Mutating an antibody Fv against a Streptomyces DUF1918 protein

The starting design was an antibody Fv set against a strand and neighboring loops of a DUF1918 domain-containing protein from Streptomyces. All structures and binding changes described here are computational predictions, and none was observed experimentally. Residues are numbered sequentially along the target, heavy chain (HC) and light chain (LC), without a standard antibody scheme.

Target: MSIEIGTRVRFTRGHSRAGQVGIVDDVDAFDDNSPYRVVDDEGEFLGWTGDVEPVTSASSDQHREALVTRAKELLAGTPHTVADIIAMANFLAGGDA

Starting design: VH: EVQLQQPGPVLVKPGASVRMSCKASGYTFTDYFMNWVKQSHGKSLEWIGIIDPEDGHHKYNQKFKGKATLTVDTSSSTAYMELNSLTSEDSAVYYCTRMNTRLGLSSSWDYWGQGTSVTVSS VL: DVVLTQTPLSLPVNIGDQASISCKSTKSLLSIFGKNYLDWYLQKPGQSPQLLIYLASNRYSGVPDRFSGSGSGTDFTLKISRVEAEDLGVYYCFQDLRGYTFGSGTKLEIK

Modelled complex:
Amino acid sequence: MSIEIGTRVRFTRGHSRAGQVGIVDDVDAFDDNSPYRVVDDEGEFLGWTGDVEPVTSASSDQHREALVTRAKELLAGTPHTVADIIAMANFLAGGDA
Amino acid sequence: EVQLQQPGPVLVKPGASVRMSCKASGYTFTDYFMNWVKQSHGKSLEWIGIIDPEDGHHKYNQKFKGKATLTVDTSSSTAYMELNSLTSEDSAVYYCTRMNTRLGLSSSWDYWGQGTSVTVSS
Amino acid sequence: DVVLTQTPLSLPVNIGDQASISCKSTKSLLSIFGKNYLDWYLQKPGQSPQLLIYLASNRYSGVPDRFSGSGSGTDFTLKISRVEAEDLGVYYCFQDLRGYTFGSGTKLEIK
């Protein structure tokens, strides 16, 4: 099953970053071994790998899903991409003041 | 001072293999990804692959899968690339280059070796 | 697959001229973090490439301020305000968001 751009992931056992959390920001569907480009929460490159899984924490997933939903609502009625939705969601997460 | 030391020119026969080194100094070897790049004479640059020296995790350009093998030896701070089944199309200069992920969240390649010229002669 | 198309392929100039090099990408290089993953490298004759500009517009350490990068998305430009003899060589744009791709190169030559 392919992991989508914008998904929060955790490095699995066997990776040097095992347990570390990141975000998939690109996918190379033709690379069986290292399909996912992973960055940290600030956008710093962590590596290309297949050794990640979606974050299973329900509270973290629920919060990010809520931000994505709100970002979709704010962009509704305008031309936009998935990348625009994620950028808006990240703005909402950092701009609570 | 950061340096990536590569061996001088090599001459090899068709069908053989060559393994070239890239010895890093002046920084913590395992903190930075290493890339390999091919430049055929008078041509542009082609990315071959990337390796994480921390655990040997790697990704290849699809064009070079089966041709190139990337490895590291952390005890000697040395990255290696092996090219197999050499043909005249493999004659090129091969560079190793360091990825710097600490330049304002970039992943730019800030230090390059001087290149190893490989000539495959019949 | 990202293709970077540079124009011109050859750029003859006199010392002191302004030079401008275009790089066009077949896909947007703007990341979900709002950054353009487009670099410029110079390969001087007989040398390995050296980093000039990263993230479209930031000068790497030690690069003179006569070099400037601009652009976003798919269209990028490198400008040299006053060309000097040490600027001779081949300029490559490079993208590192969708894999790793170099442009075809632009040779800067002194007339």

HC F33, I50, M99 and T101 gathered around target F45. CDR-H2 reached target H15 and S16 on one side and, with framework residue HC K65, the acidic loop bearing target D28 and D31 on the other. LC F33 lay over target V39, E42 and G43, while CDR-L3 met target D26 and W48. This design served as the first lead, and each variant was made from, and compared with, the current lead.

HC H57E replaced a CDR-H2 histidine that rested against target H15 and T49. Taken on its own, the mutation appeared to favor predicted binding, and it was carried forward. The glutamate hydrogen-bonded to both residues. These bonds probably outweighed its closeness to the like-charged target D51 and the loss of a bond from HC D55 to the target S16 backbone.

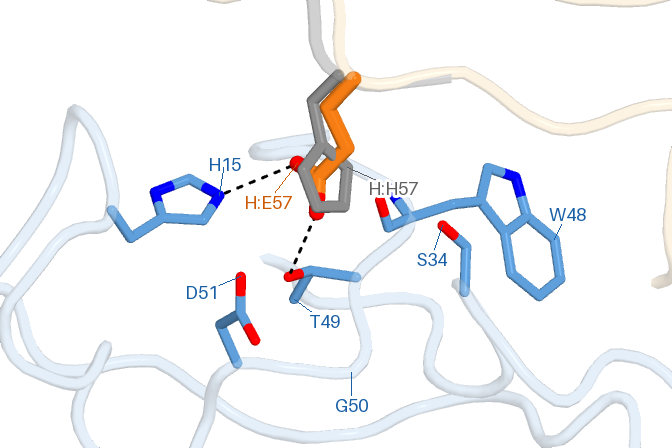
HC H57E near target H15, T49 and D51, with the old side chain gray, the new one orange and target residues blue. In every panel, a dashed line is a polar contact in that particular model; the discussion ignores those that don't recur across predictions.

HC K59R changed a lysine that formed salt bridges with target D28 and D31, hydrogen-bonded to the target S34 backbone and lay against target W48. The variant was predicted to bind far worse and was dropped. It could not be placed reliably on the target. Since arginine is also positive, charge alone seemed insufficient; its broad guanidinium group may fit poorly where lysine's compact amine sat.

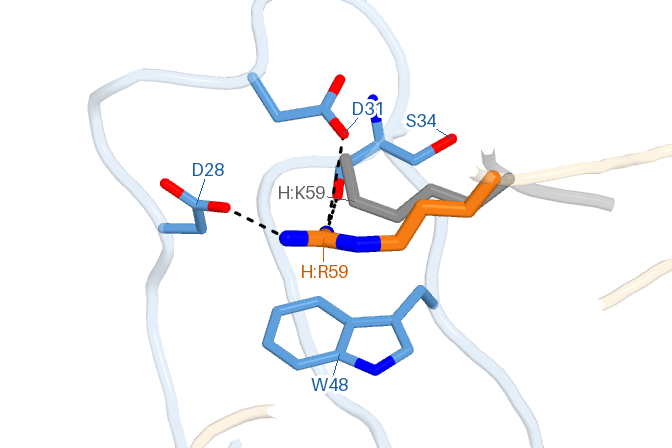
HC K59R with target D28, D31, S34 and W48.

HC K59N put a short, neutral amide in place of the same salt-bridging lysine. Calculations indicated that it strongly disfavored complex formation, and the lead was unchanged. No dependable binding orientation emerged. Asparagine can donate hydrogen bonds, but presumably lacked the reach and charge to engage the target aspartates.

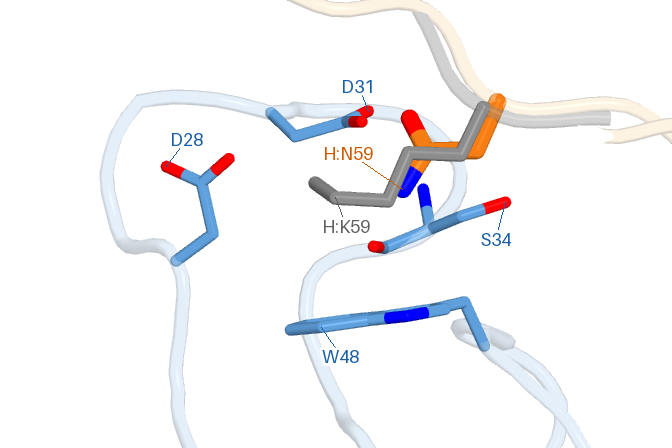
HC K59N laid onto the lead's pose, beside target D28, D31, S34 and W48.

LC Y37H altered a CDR-L1 tyrosine that hydrogen-bonded to the backbone of target G43. Predicted binding surpassed that of the current lead, and the variant took its place. The smaller histidine gave up that bond and only grazed target R37, so the contacts did not explain the gain.

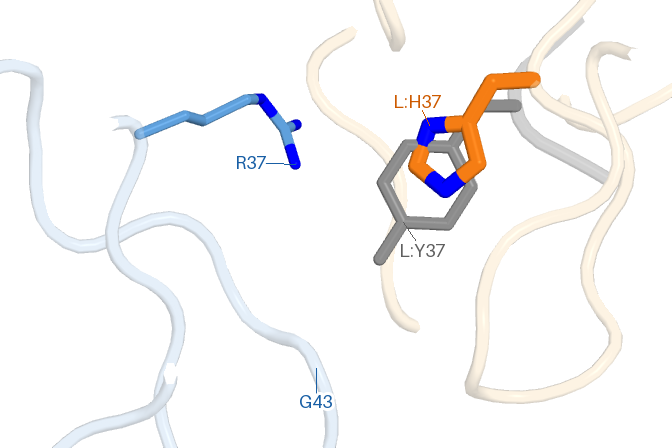
LC Y37H with target R37 and G43.

HC I50F+K59W+T101N+L105K changed the salt-bridging lysine together with HC I50 and T101, which touched target F45, and HC L105, which lay along target E42, G43 and E44. Relative to the current lead, the combination seemed to strongly disfavor the modelled complex and was discarded. Its position on the target was uncertain. Losing the lysine may have been enough, but the individual effects could not be separated.

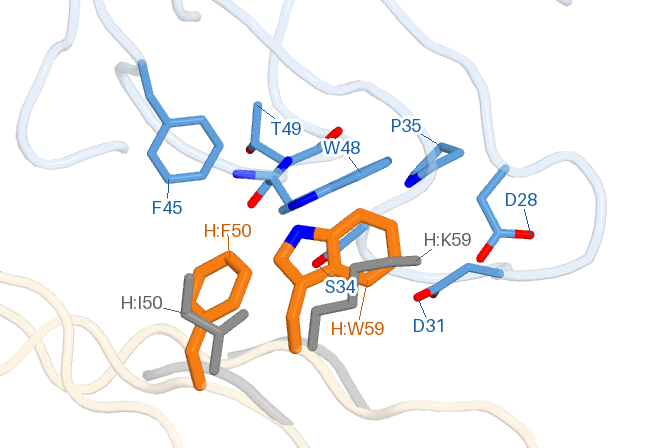
HC K59W and I50F laid onto the lead's pose, near target D28, D31, F45 and W48.

HC K59I exchanged the lysine between target D28, D31, S34 and W48 for a branched hydrocarbon. On its own, this appeared to weaken predicted binding greatly, and it was not kept. Again there was no trustworthy model of the complex. Together with the arginine and asparagine results, this suggested that the site required both a slender chain and a charged tip.

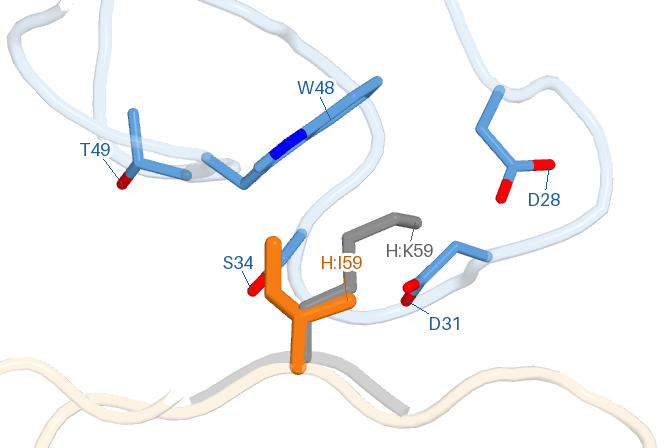
HC K59I laid onto the lead's pose, beside target D28, D31, S34 and W48.

HC D55R reversed the charge of a CDR-H2 aspartate that touched and hydrogen-bonded to target S16. The variant was expected to bind worse and was set aside. Arginine kept a bond to S16 but brought its positive charge near target R17, a likely source of repulsion. HC E57 also lost hold of target T49, and HC F33 of target L46, although CDR-L3 gained backbone hydrogen bonds.

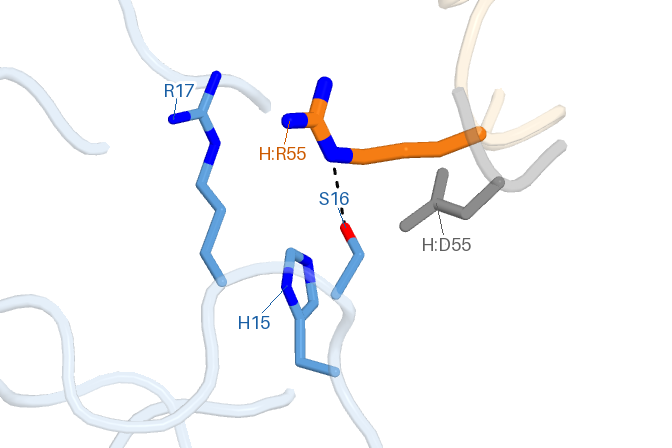
HC D55R with target H15, S16 and R17.

LC R98H replaced a CDR-L3 arginine that made a salt bridge with target D26. Calculations indicated that the mutation favored complex formation, and this variant became the lead. Histidine lay against D26 and hydrogen-bonded to it, while LC L97 gained contact with target R37 and HC E57 packed less against target T49. A compact polar ring may suit this spot better than a long cation, particularly with target R37 nearby.

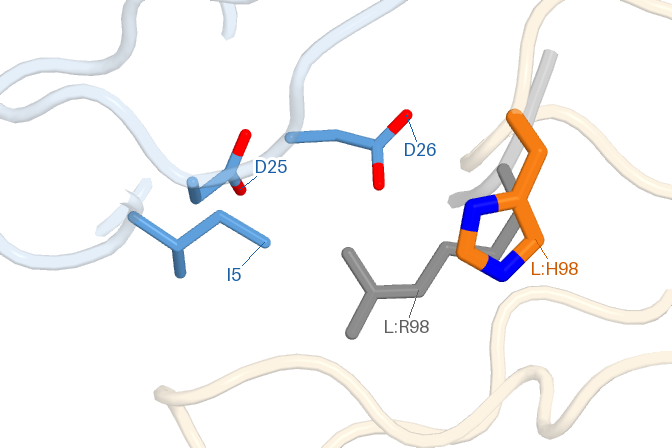
LC R98H with target I5, D25 and D26.

HC L103P changed a CDR-H3 leucine that had no persistent contact with the target. Predicted binding resembled that of the current lead, which was retained. Proline brushed target E44, and LC K35 gained a salt bridge to E44 and a bond to the target E42 backbone, but HC T101 left target F45. These shifts may have offset one another.

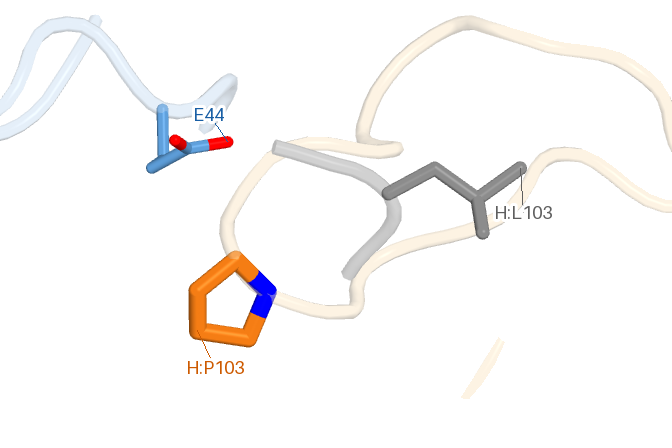
HC L103P near target E44, with the old binder laid onto the new pose.

HC T101V substituted a methyl for the hydroxyl of a threonine that hydrogen-bonded to target E44 and touched target F45. Relative to the current lead, it seemed to leave the computed binding essentially unaffected and was not adopted. The similarly shaped valine rested against both residues, suggesting that the hydrogen bond added little.

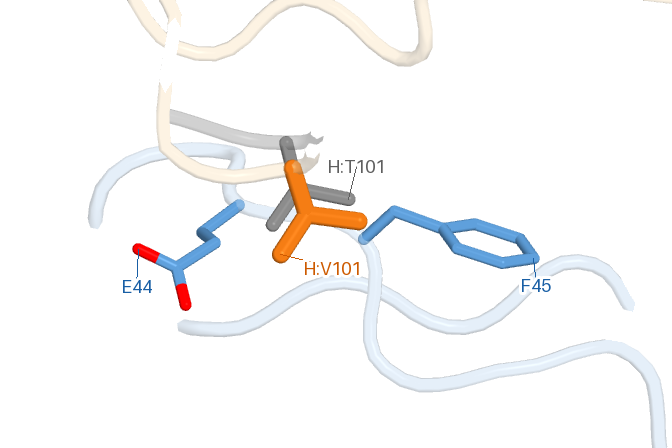
HC T101V with target E44 and F45.

HC D55T returned to the aspartate bonded to target S16. Taken alone, it appeared to disfavor predicted binding and was rejected. Threonine still touched S16 but made no hydrogen bond. Because arginine had kept such a bond and also fared worse, the shared loss may have been the negative charge near target R17.

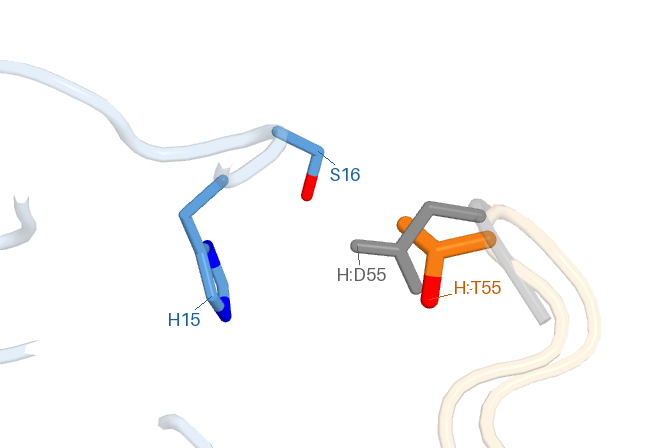
HC D55T with target H15 and S16.

LC D96Y enlarged a CDR-L3 residue whose backbone hydrogen-bonded to target R37. The variant was predicted to bind worse, so the lead stood. That bond survived and LC L97 gained a backbone bond to R37, but L97 no longer packed against it. HC S107 lost its bond to R37, and LC I32 left target D25. The bulky ring probably disturbed its neighbors.

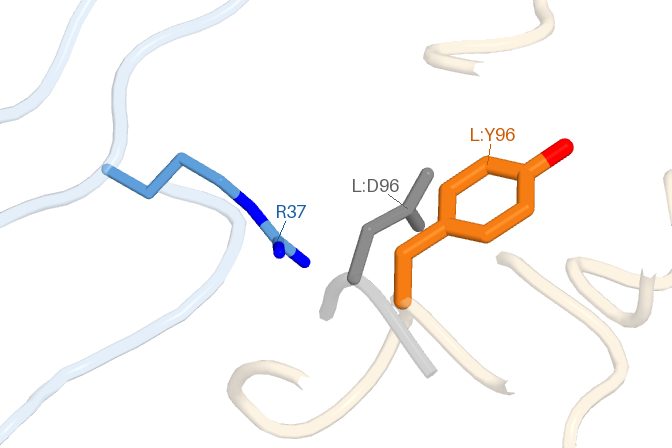
LC D96Y with target R37.

HC E57D+K59G with LC D96S+L97F changed the glutamate bonded to target H15 and T49, the salt-bridging lysine, the aspartate at target R37 and the leucine against target D26 and R37. Calculations indicated that the set strongly disfavored complex formation, and it was abandoned. No convincing docked arrangement was found. This matched every other loss of HC K59 and revealed little about the accompanying mutations.

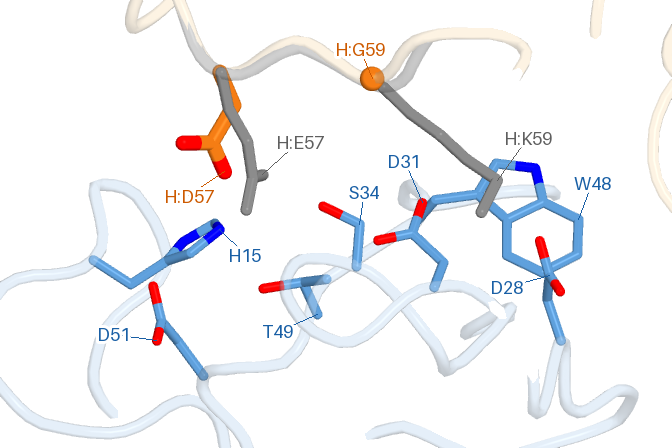
HC E57D and K59G laid onto the lead's pose, near target H15, D28, D31, W48 and T49.

HC S107N with LC D96H+L97V+G99A altered three residues that contacted target R37, plus a glycine that skimmed target W48. Predicted binding was close to that of the current lead, which stayed in place. All four new residues made only glancing contacts, and the hydrogen bonds to R37 disappeared. Those bonds seemed dispensable, although opposing effects could have cancelled.

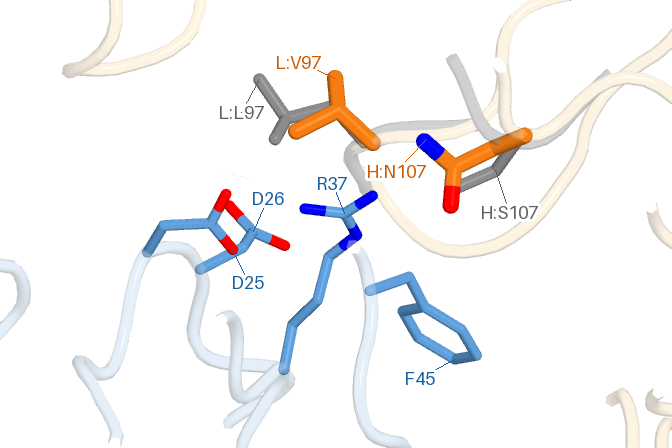
LC L97V and HC S107N with target D25, D26, R37 and F45.

HC M99A shortened a CDR-H3 methionine that lay against target F45. By itself, the mutation appeared neutral for predicted binding and was not carried forward. Alanine made no lasting target contact, and HC S107 lost its bond to target R37. The other residues around F45 may have covered the ring adequately.

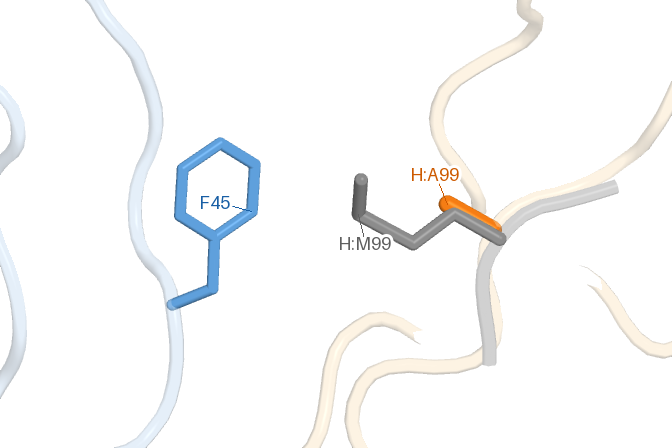
HC M99A with target F45.

HC G104D+L105I with LC F33L+D96S changed a glycine without stable target contact, the leucine along target E42 to E44, the phenylalanine over target V39 and D41 to G43, and the aspartate at target R37. The variant was predicted to bind better and became the lead. HC D104 remained clear of the target, HC I105 touched just target G43, LC L33 lightly met target D25, V39 and G43, and LC S96 kept the backbone bond to R37. These sparser contacts did not account for the gain, and no single mutation could be credited.

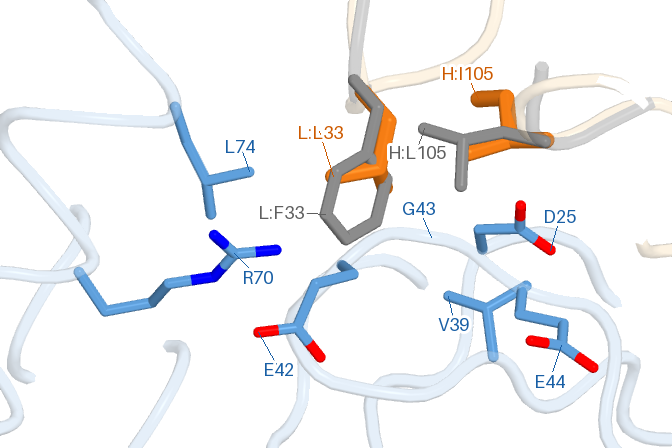
LC F33L and HC L105I near target D25, V39, E42, G43 and E44, with the old binder laid onto the new pose.

This variant was the best design overall, carrying HC H57E+G104D+L105I and LC F33L+Y37H+D96S+R98H. Its interface was modelled with confidence, and it was predicted to bind far better than the starting design.

Final design: VH: EVQLQQPGPVLVKPGASVRMSCKASGYTFTDYFMNWVKQSHGKSLEWIGIIDPEDGEHKYNQKFKGKATLTVDTSSSTAYMELNSLTSEDSAVYYCTRMNTRLDISSSWDYWGQGTSVTVSS VL: DVVLTQTPLSLPVNIGDQASISCKSTKSLLSILGKNHLDWYLQKPGQSPQLLIYLASNRYSGVPDRFSGSGSGTDFTLKISRVEAEDLGVYYCFQSLHGYTFGSGTKLEIK

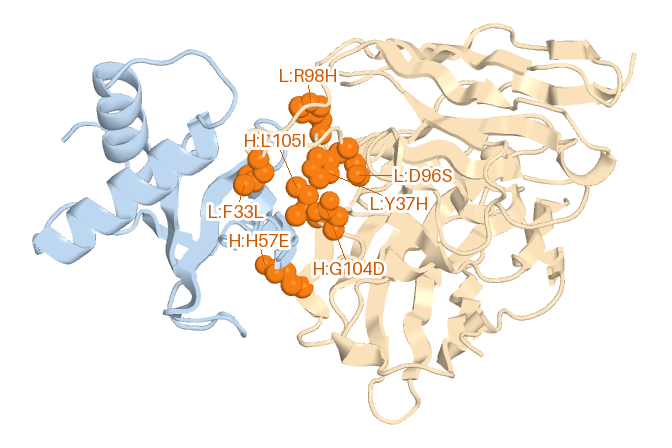
The whole final complex, with the target pale blue, the binder pale orange and side chains differing from the start as orange spheres.

Above all, the predictions favored lysine at HC 59, pairing with target D28 and D31 beside S34 and W48. They also favored aspartate at HC 55 for target S16, glutamate at HC 57 for target H15 and T49, and histidine at LC 98 for target D26. Histidine was preferred to tyrosine at LC 37 for unclear reasons. Target F45 stayed covered by largely hydrophobic side chains, with some latitude at HC 99 and 101. HC F33 on target F45 to G47, HC K65 at target D31 and LC Y100 at target W48 remained part of the interface but were never varied. The changes to avoid, by these predictions, were replacing HC K59, even with arginine, giving up the aspartate at HC 55, and placing a bulky tyrosine at LC 96.